The starting design is a 90-residue minibinder modeled against a PaaI family thioesterase from Solirubrobacterales. The target sequence may represent a single domain of that protein.

Target: MLADTVPYRGHTSEGRRVVVEVRAHAVVGVLAGIGHYGCATFGEIGPLVVHETGRAAIGAGGRFRFAAGEPARRLTLTGRISRGRLLGTLRVQGTIATGQRCRSDTLHVRASR

Starting design: MTRYVVLTFERPDGSTRTATIEVDDDPDAYAAVRPLAQKLIQGRELDDEAVDALARRLGLSREEVIEKIKRLAVQAAPGETLVSARVIEA

Predicted starting complex, target first:
């Protein structure tokens, strides 16, 4: 029997959309718009849409730390789910094919079901 | 209107993956710059003549063409090849 996936929908502190997918007491997916992705040589690139799947157990107090993605684009979302609301901190960073490092701003996430 | 370009990358092990770019300008321009984006991904310098020819064809400045090339290239992980860029509408 498959557990239902519950989407938490909202926005980042840049005003771009975020969807956090929750299933069976775990965060299993994050989709986020990133307005500014700063690269050492290319400069600021954006906007980007990042969608990563994985699994991060939701622990005590509704806390979780989700991390997934390729070396070029690794997404982390650390946060808390309580009473149908999600608050968290999101960052995307990595090393792209040219060897340069890129990173987003640290973004604050607010979402709800 | 939101428009999308789907990028397909081939990994060193022969498998593929996709990435999607949401664009608010002409998605055909992103498809057109794919060959130059792949050269940049390979660590090669961009051919000024090729960039200028694309800029003329697309009605864009050189800087706009280079920006689009970078938007594609930033999606590639080390060792990957950008094998296609396809326009879709959602």
């Amino acid at each position: 029997m498959l557990a239902d996936t519950v989407p938490y929908r909202g926005h980042t502190s840049e005003g771009r959309r975020v969807v956090v997918e929750v299933r069976a007491h775990a965060v299993v997916g994050v989709l986020a718009g990133i307005g500014h992705y700063g690269c050492a040589t290319f400069g600021e690139i954006g906007p980007l849409v990042v969608h990563e799947t994985g699994r991060a157990a939701i622990g005590a107090g509704g806390r979780f730390r989700f991390a997934a993605g390729e070396p070029a684009r690794r997404l982390t979302l650390t946060g808390r789910i309580s009473r149908g609301r999600l608050l968290g901190t999101l960052r995307v960073q990595g090393t792209i094919a040219t060897g340069q490092r890129c990173r987003s701003d640290t973004l604050h996430v607010r979402a709800s079901r | 209107m939101t428009r999308y370009v789907v990028l397909t990358f081939e990994r060193p092990d022969g498998s593929t993956r996709t990435a999607t770019i949401e664009v608010d300008d002409d998605p055909d321009a992103y498809a057109a710059v794919r060959p130059l984006a792949q050269k940049l991904i390979q660590g090669r310098e961009l051919d000024d003549e090729a960039v200028d020819a694309l800029a003329r064809r697309l009605g864009l400045s050189r800087e706009e063409v280079i920006e689009k090339i970078k938007r594609l290239a930033v999606q590639a992980a080390p060792g990957e090849t950008l094998v296609s860029a396809r326009v879709i509408e959602a």

All structures are computed, so every effect on binding is a prediction rather than a measurement.

The binder rests its third helix against the target's loops. Binder Lys70 and Ala73, with Leu40 from the first helix, gather around target Phe42. Binder Lys70 and Arg71 lie against target Ile45, and the arginine hydrogen-bonds to the backbone of target Pro47. Binder Val74 meets target Tyr37 and Ile96. In the following loop, binder Ala76 shares a backbone hydrogen bond with target Ala97, while binder Pro78 covers target Ile96 and Ala97. On the binder's strands, Arg11 forms a salt bridge with target Glu70, and Arg17 sits near the like-charged target Arg73.

Each trial modifies the reference, which is the best design so far and initially the starting design.

## Trial 1

L40Y+P78K is predicted to destabilize the complex greatly. Binder Tyr40 keeps the leucine's contact with target Phe42, but binder Lys78 loses target Ile96 and only grazes Ala97. A flexible, charged chain may be a poor substitute for proline on this nonpolar patch, although the tyrosine could also contribute.

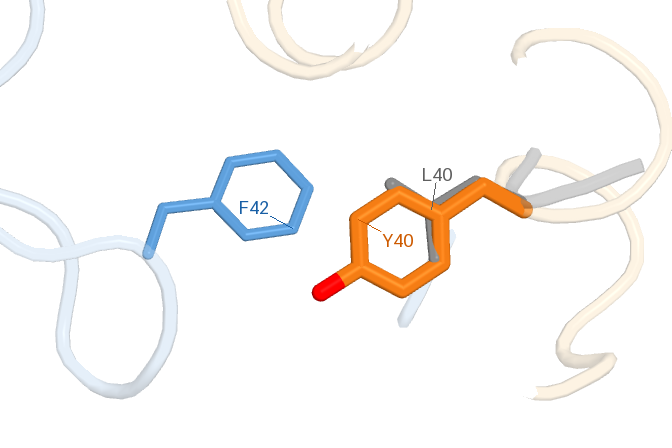
L40Y beside target Phe42, with the old side chain in gray, the new one in orange and the target in blue. The close-ups each come from a single predicted structure, whose polar contacts are dashed; the text follows the consensus of the predictions, so the two can differ.

## Trial 2

For I41M+K70I+R71I+Q75V, the predicted effect is strongly negative. The variant cannot be placed reliably on the target, so its contacts are unknown. Binder Ile41 and Gln75 make only marginal contacts in the reference, which points to the loss of Lys70 and Arg71 along the target's Phe42–Pro47 loop as a likelier cause.

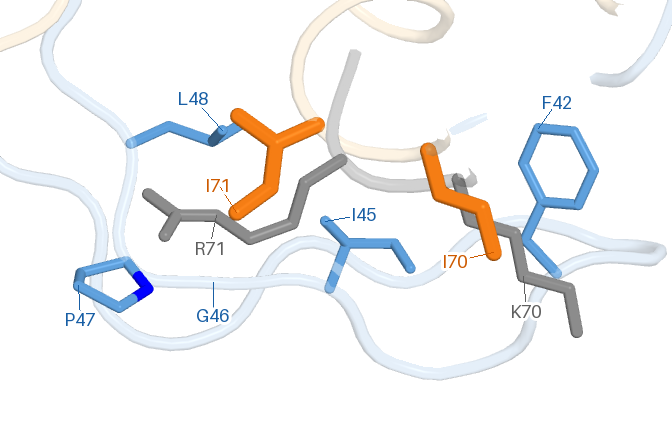
K70I+R71I with target Phe42, Ile45 and Pro47.

## Trial 3

I41S+R71H+Q75K+P78K is predicted to bind far worse, and again its position on the target is uncertain. Histidine may be too short to reach the backbone of target Pro47, and the proline that covers target Ile96 is gone, but neither explanation can be checked against new contacts.

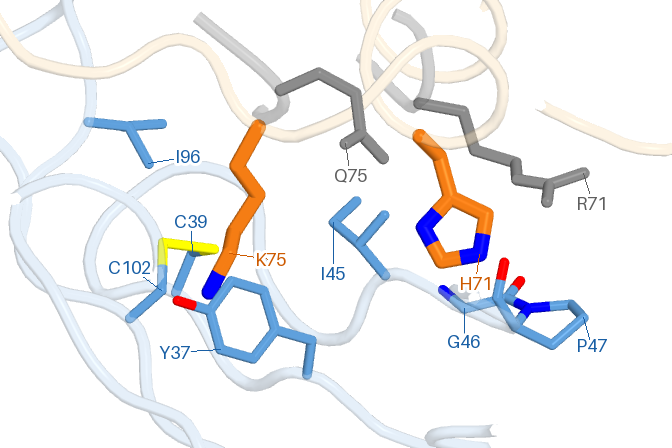
R71H+Q75K, overlaid on the reference pose, near target Tyr37, Ile45, Pro47 and Ile96.

## Trial 4

A77G+A85L is predicted to stabilize the complex and becomes the reference. Binder Gly77 retains the alanine's light contacts with target Ala72 and Ala97 and also approaches Thr95 and Ile96. Binder Arg17 gains a salt bridge to target Glu70, while binder Pro78 loses its packing against target Ala97. Removing a methyl group may let the loop settle closer. Binder position 85, on the third strand, has no persistent target contact but could act through the fold.

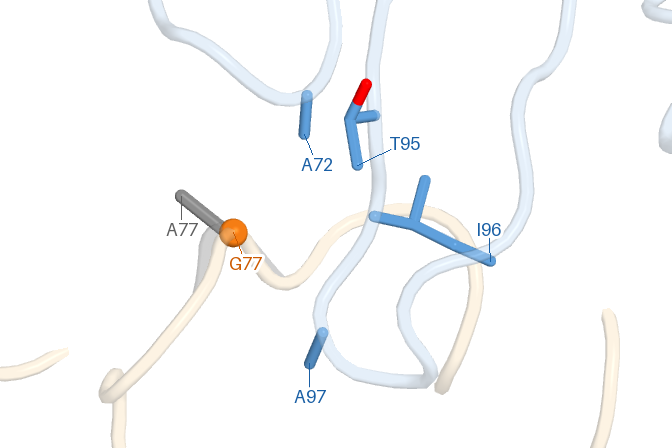
A77G with target Ala72, Thr95, Ile96 and Ala97.

## Trial 5

R56S+G77A is inferior by the score. With alanine restored, binder position 77 withdraws from target Thr95 and Ile96. Binder Pro78 regains target Ala97, but binder Val74 loses target Ile45. This supports a preference for glycine, though the change at binder position 56, away from the interface, prevents a clean test.

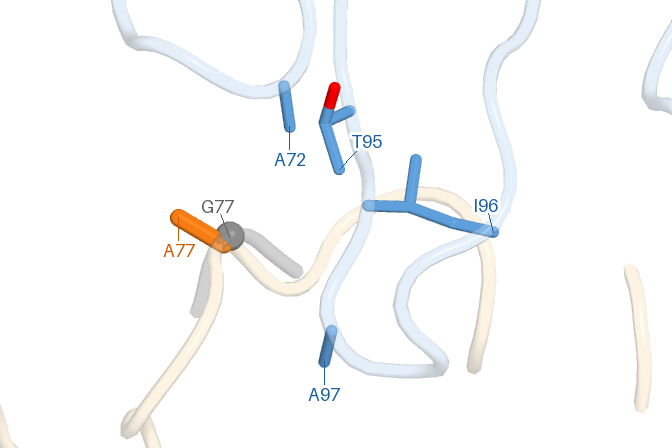
G77A with target Ala72, Thr95, Ile96 and Ala97.

## Trial 6

The predicted effect of I21V+P78N is negative. Binder Val21 loses a faint contact with target Pro47, and binder Asn78 only skims target Ile96, where proline packed. Binder Glu22 gains a salt bridge to target Arg17, but the one between binder Arg17 and target Glu70 disappears. A polar side chain at binder position 78 again seems a poor match.

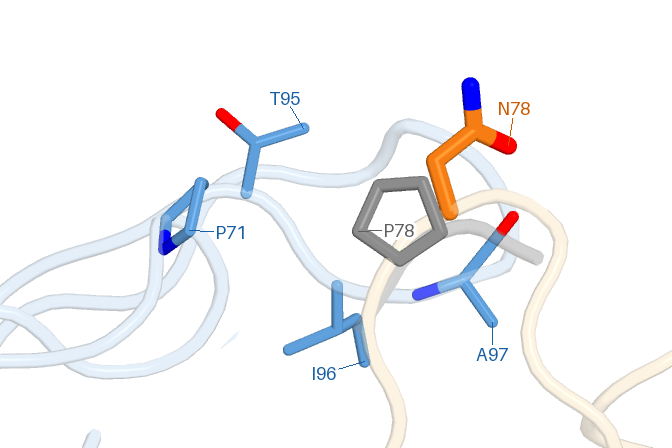
P78N near target Pro71, Thr95, Ile96 and Ala97.

## Trial 7

L40K+A76S is predicted to bind much worse. Binder Lys40 still meets target Phe42, and binder Ser76 keeps the backbone bond to target Ala97, so the contacts do not explain the result. One possibility is the cost of shielding a charge from water beside the phenyl ring.

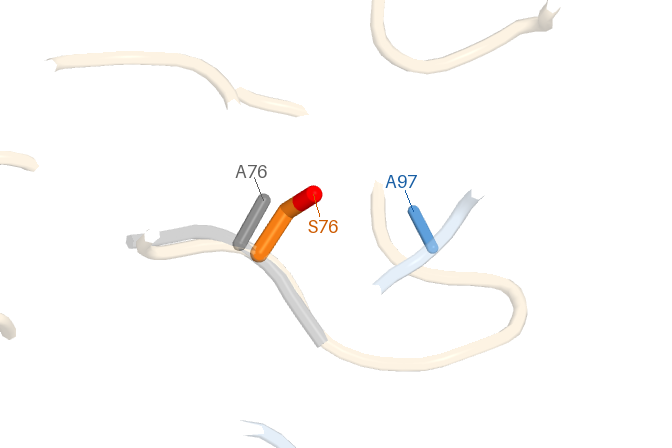
A76S beside target Ala97.

## Trial 8

R17Y+K68R is superior by the score, and both changes are carried forward. Binder Tyr17 still lies against target Glu70, giving up the salt bridge but also removing a positive charge near target Arg73. Relief of that repulsion may outweigh the lost ion pair. Binder Ile41 also gains packing against target Ala97. Binder position 68 makes no lasting target contact before or after, and its share is unresolved.

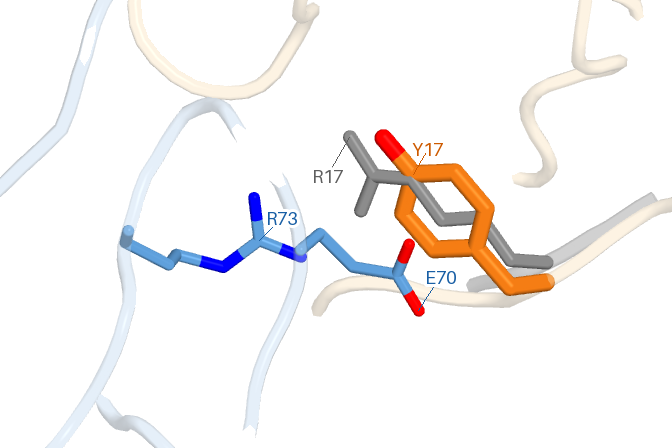
R17Y with target Glu70 and Arg73.

## Trial 9

Y17K+R71V is predicted to destabilize the complex severely. Binder Lys17 keeps contact with target Glu70 but returns a positive charge to this site. Binder Val71 meets target Leu48, yet its side chain cannot donate the arginine's hydrogen bond to target Pro47. New contacts elsewhere, including a salt bridge from binder Glu22 to target Arg17, apparently do not compensate.

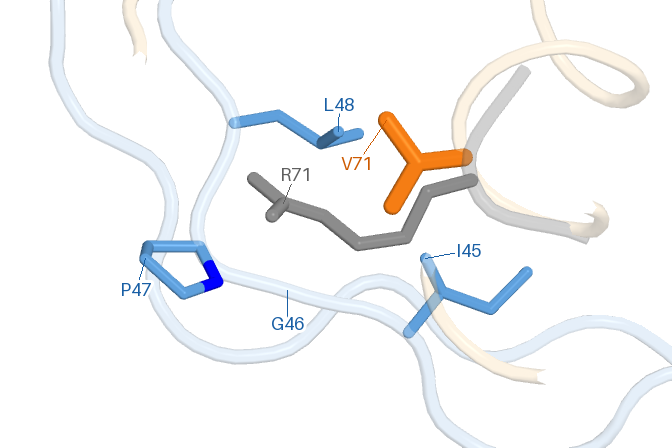
R71V with target Ile45, Gly46, Pro47 and Leu48.

## Trial 10

With I41D+R71L, the design is far inferior by the score. Binder Leu71 loses the hydrogen bond to target Pro47 and only brushes that region, while binder Asp41 loosens the contact with target Ala97. A second nonpolar replacement for Arg71 thus fares poorly, suggesting that its polar tip matters, though the aspartate may carry its own cost.

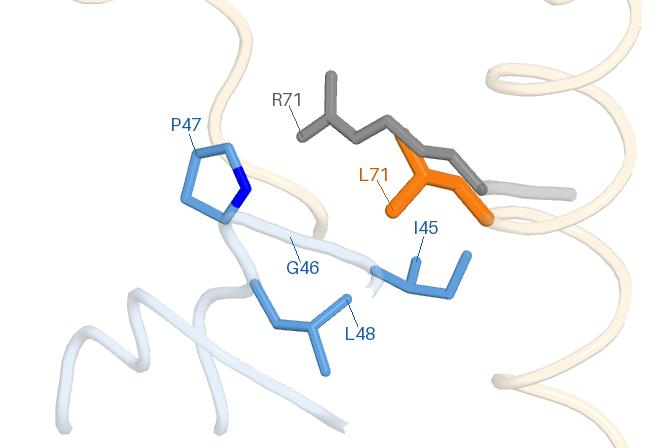
R71L with target Ile45, Gly46, Pro47 and Leu48.

## Trial 11

A19P+L40Q+A76Y+P78M has a strongly negative predicted effect. Binder Gln40 retains target Phe42, and binder Tyr76 retains the backbone bond to target Ala97. Binder Met78 shifts from target Thr95 and Ile96 to Ala97. Binder Pro19 gains contact with target Arg73, but proline lacks an amide hydrogen and may disturb the second strand. These effects cannot be separated.

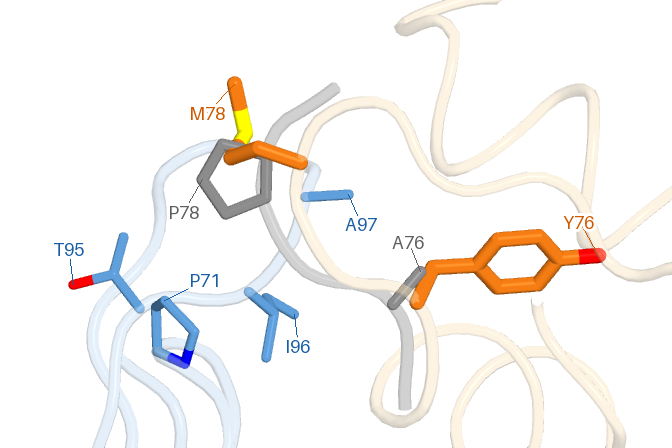
P78M+A76Y near target Pro71, Thr95, Ile96 and Ala97.

## Trial 12

A19I+I41L is predicted to bind worse. Binder Ile19 reaches target Arg73 more fully than alanine, but binder Leu41 slips back from target Ala97, and binder Val74 loses target Tyr37. Added contact on the strand may come at the expense of the helices' fit.

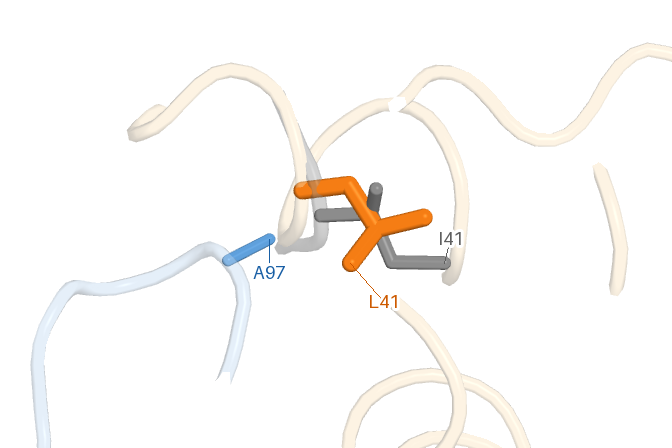
I41L beside target Ala97.

## Trial 13

R11K+K70W is predicted to destabilize the complex greatly. Binder Lys11 preserves the salt bridge with target Glu70. Binder Trp70 contacts target Phe42 and Thr98 but loses Ile45 and the hydrogen bond that lysine makes to the Phe42 backbone in the reference. Binder Leu40 and Ala73 also lose target Phe42, suggesting that the bulky indole displaces its neighbors.

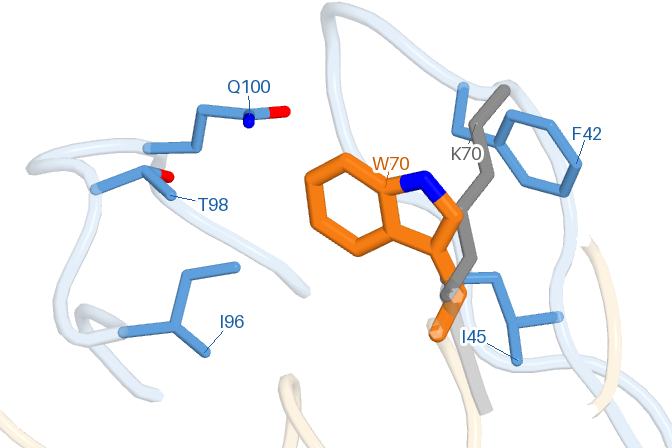
K70W among target Phe42, Ile45, Ile96 and Thr98.

## Trial 14

For E67S+K70M, the predicted effect is negative. Binder Met70 reproduces the lysine's packing against target Phe42 and Ile45, but not its hydrogen bond. Binder Ser67 loses a slight contact with target Gly46. A nonpolar chain of similar length appears to do only part of the lysine's job.

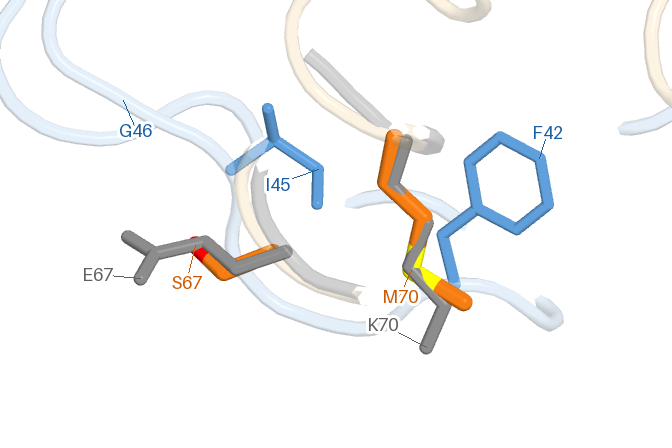
K70M+E67S with target Phe42, Ile45 and Gly46.

## Trial 15

A76G+P78R is far inferior by the score. Binder Gly76 keeps its backbone bond, but binder Arg78 trades target Thr95 and Ile96 for Ala97. Binder Tyr4 and Thr20 gain contacts with target Val49, while the third helix loses contacts with target Phe42 and Tyr37. A more flexible loop may allow the whole binder to shift.

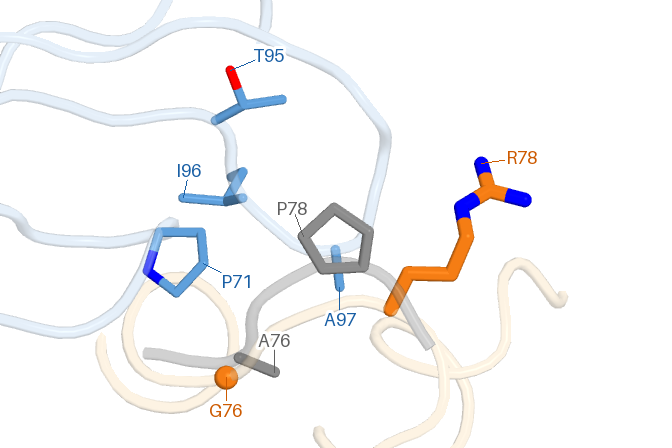
P78R+A76G near target Pro71, Thr95, Ile96 and Ala97.

## Trial 16

E22Y+E80Q is predicted to bind worse. Locally both changes look helpful: binder Tyr22 lies more fully against target Val49, and binder Gln80 removes a negative charge near target Glu70. The cost may arise elsewhere, since binder Val74 loses target Phe42 and binder Gln75 loses a backbone hydrogen bond with target Arg73.

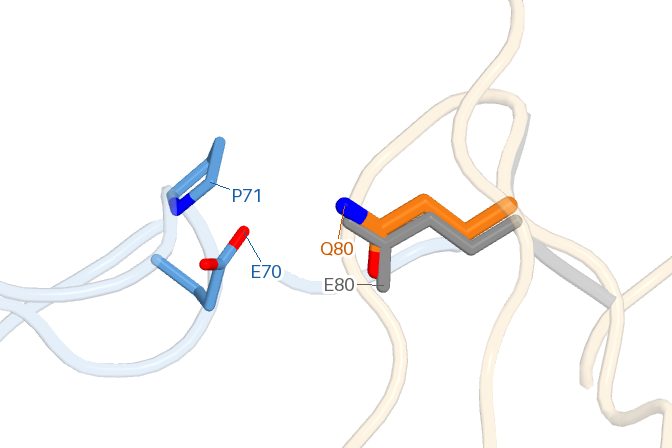
E80Q beside target Glu70 and Pro71.

## Trial 17

T20S+K70I is predicted to destabilize the complex. Binder position 20 stays in light contact with target Val49. Binder Ile70, like methionine, meets target Phe42 and Ile45 without the hydrogen bond. Binder Ala73 and Val74 also lose target Phe42 and Tyr37, respectively, consistent with lysine helping to seat the helix.

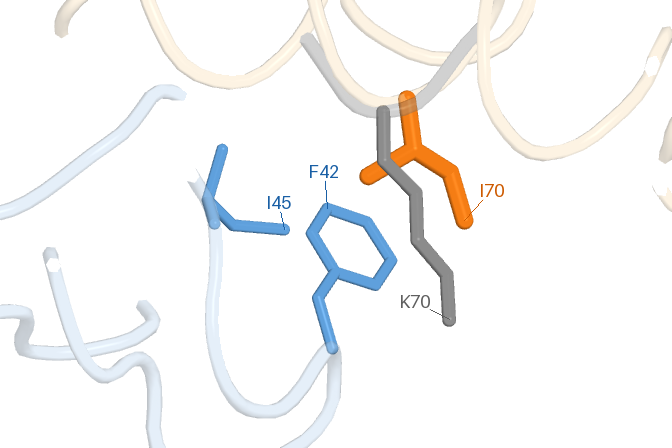
K70I with target Phe42 and Ile45.

## Trial 18

A29S+A31V+R44V+L72I is predicted to bind better and becomes the reference. None of these binder positions holds a target contact before or after. Elsewhere, binder Glu22 gains packing against target Val49, and binder Ile41 loses it against target Ala97. The contacts offer no clear explanation, and the effect may pass through the binder's fold.

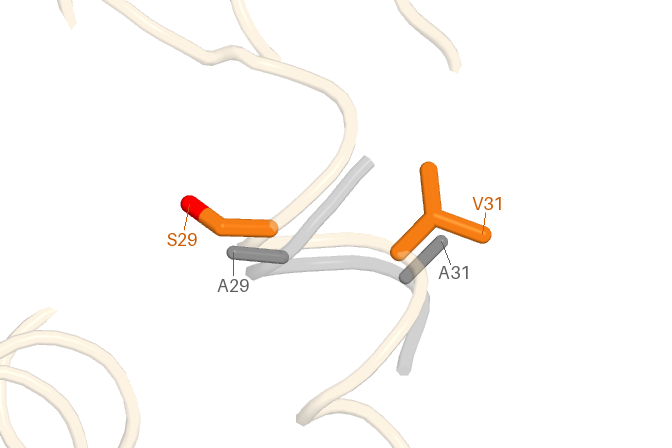
A29S+A31V, with no target residue close enough to draw.

## Final design

The design from trial 18 is the best overall and is predicted to bind far better than the start. It carries A77G+A85L, R17Y+K68R and A29S+A31V+R44V+L72I.

Final sequence: MTRYVVLTFERPDGSTYTATIEVDDDPDSYVAVRPLAQKLIQGVELDDEAVDALARRLGLSREEVIERIKRIAVQAGPGETLVSLRVIEA

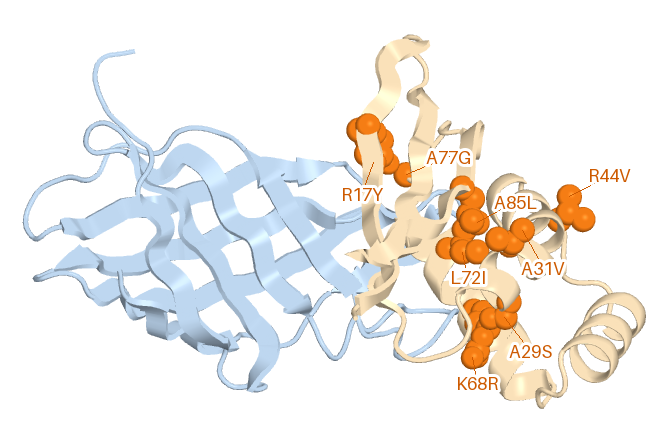
The final complex, with the target in pale blue, the binder in pale orange and side chains that differ from the start as orange spheres.

The predictions favor a nonpolar core held in place by hydrogen bonds to the target's backbone. In the confidently modeled final interface, binder Val74 sits among target Tyr37, Phe42, Ile45, Leu48 and Ile96, while binder Leu40 and the small Ala73 flank target Phe42. Binder positions 70 and 71 are best served by long hydrogen-bond donors, lysine and arginine, which reach the backbones of target Phe42 and Pro47.

In the binder's loop, the favored arrangement is compact: Ala76 bonded to target Ala97, probably glycine at 77, and Pro78 against target Thr95 and Ile96. On the strands, binder Arg11 and Glu22 pair with target Glu70 and Arg17, respectively, and a neutral tyrosine appears to suit binder position 17 better than a positive residue.

The predictions disfavor nonpolar replacements at binder positions 70 and 71, more polar residues at 40, and every tested replacement of Pro78. Extra peripheral contacts also seem to be of little use when the third helix loses its fit. Because every trial combines changes, these preferences remain inferences from the pattern of outcomes.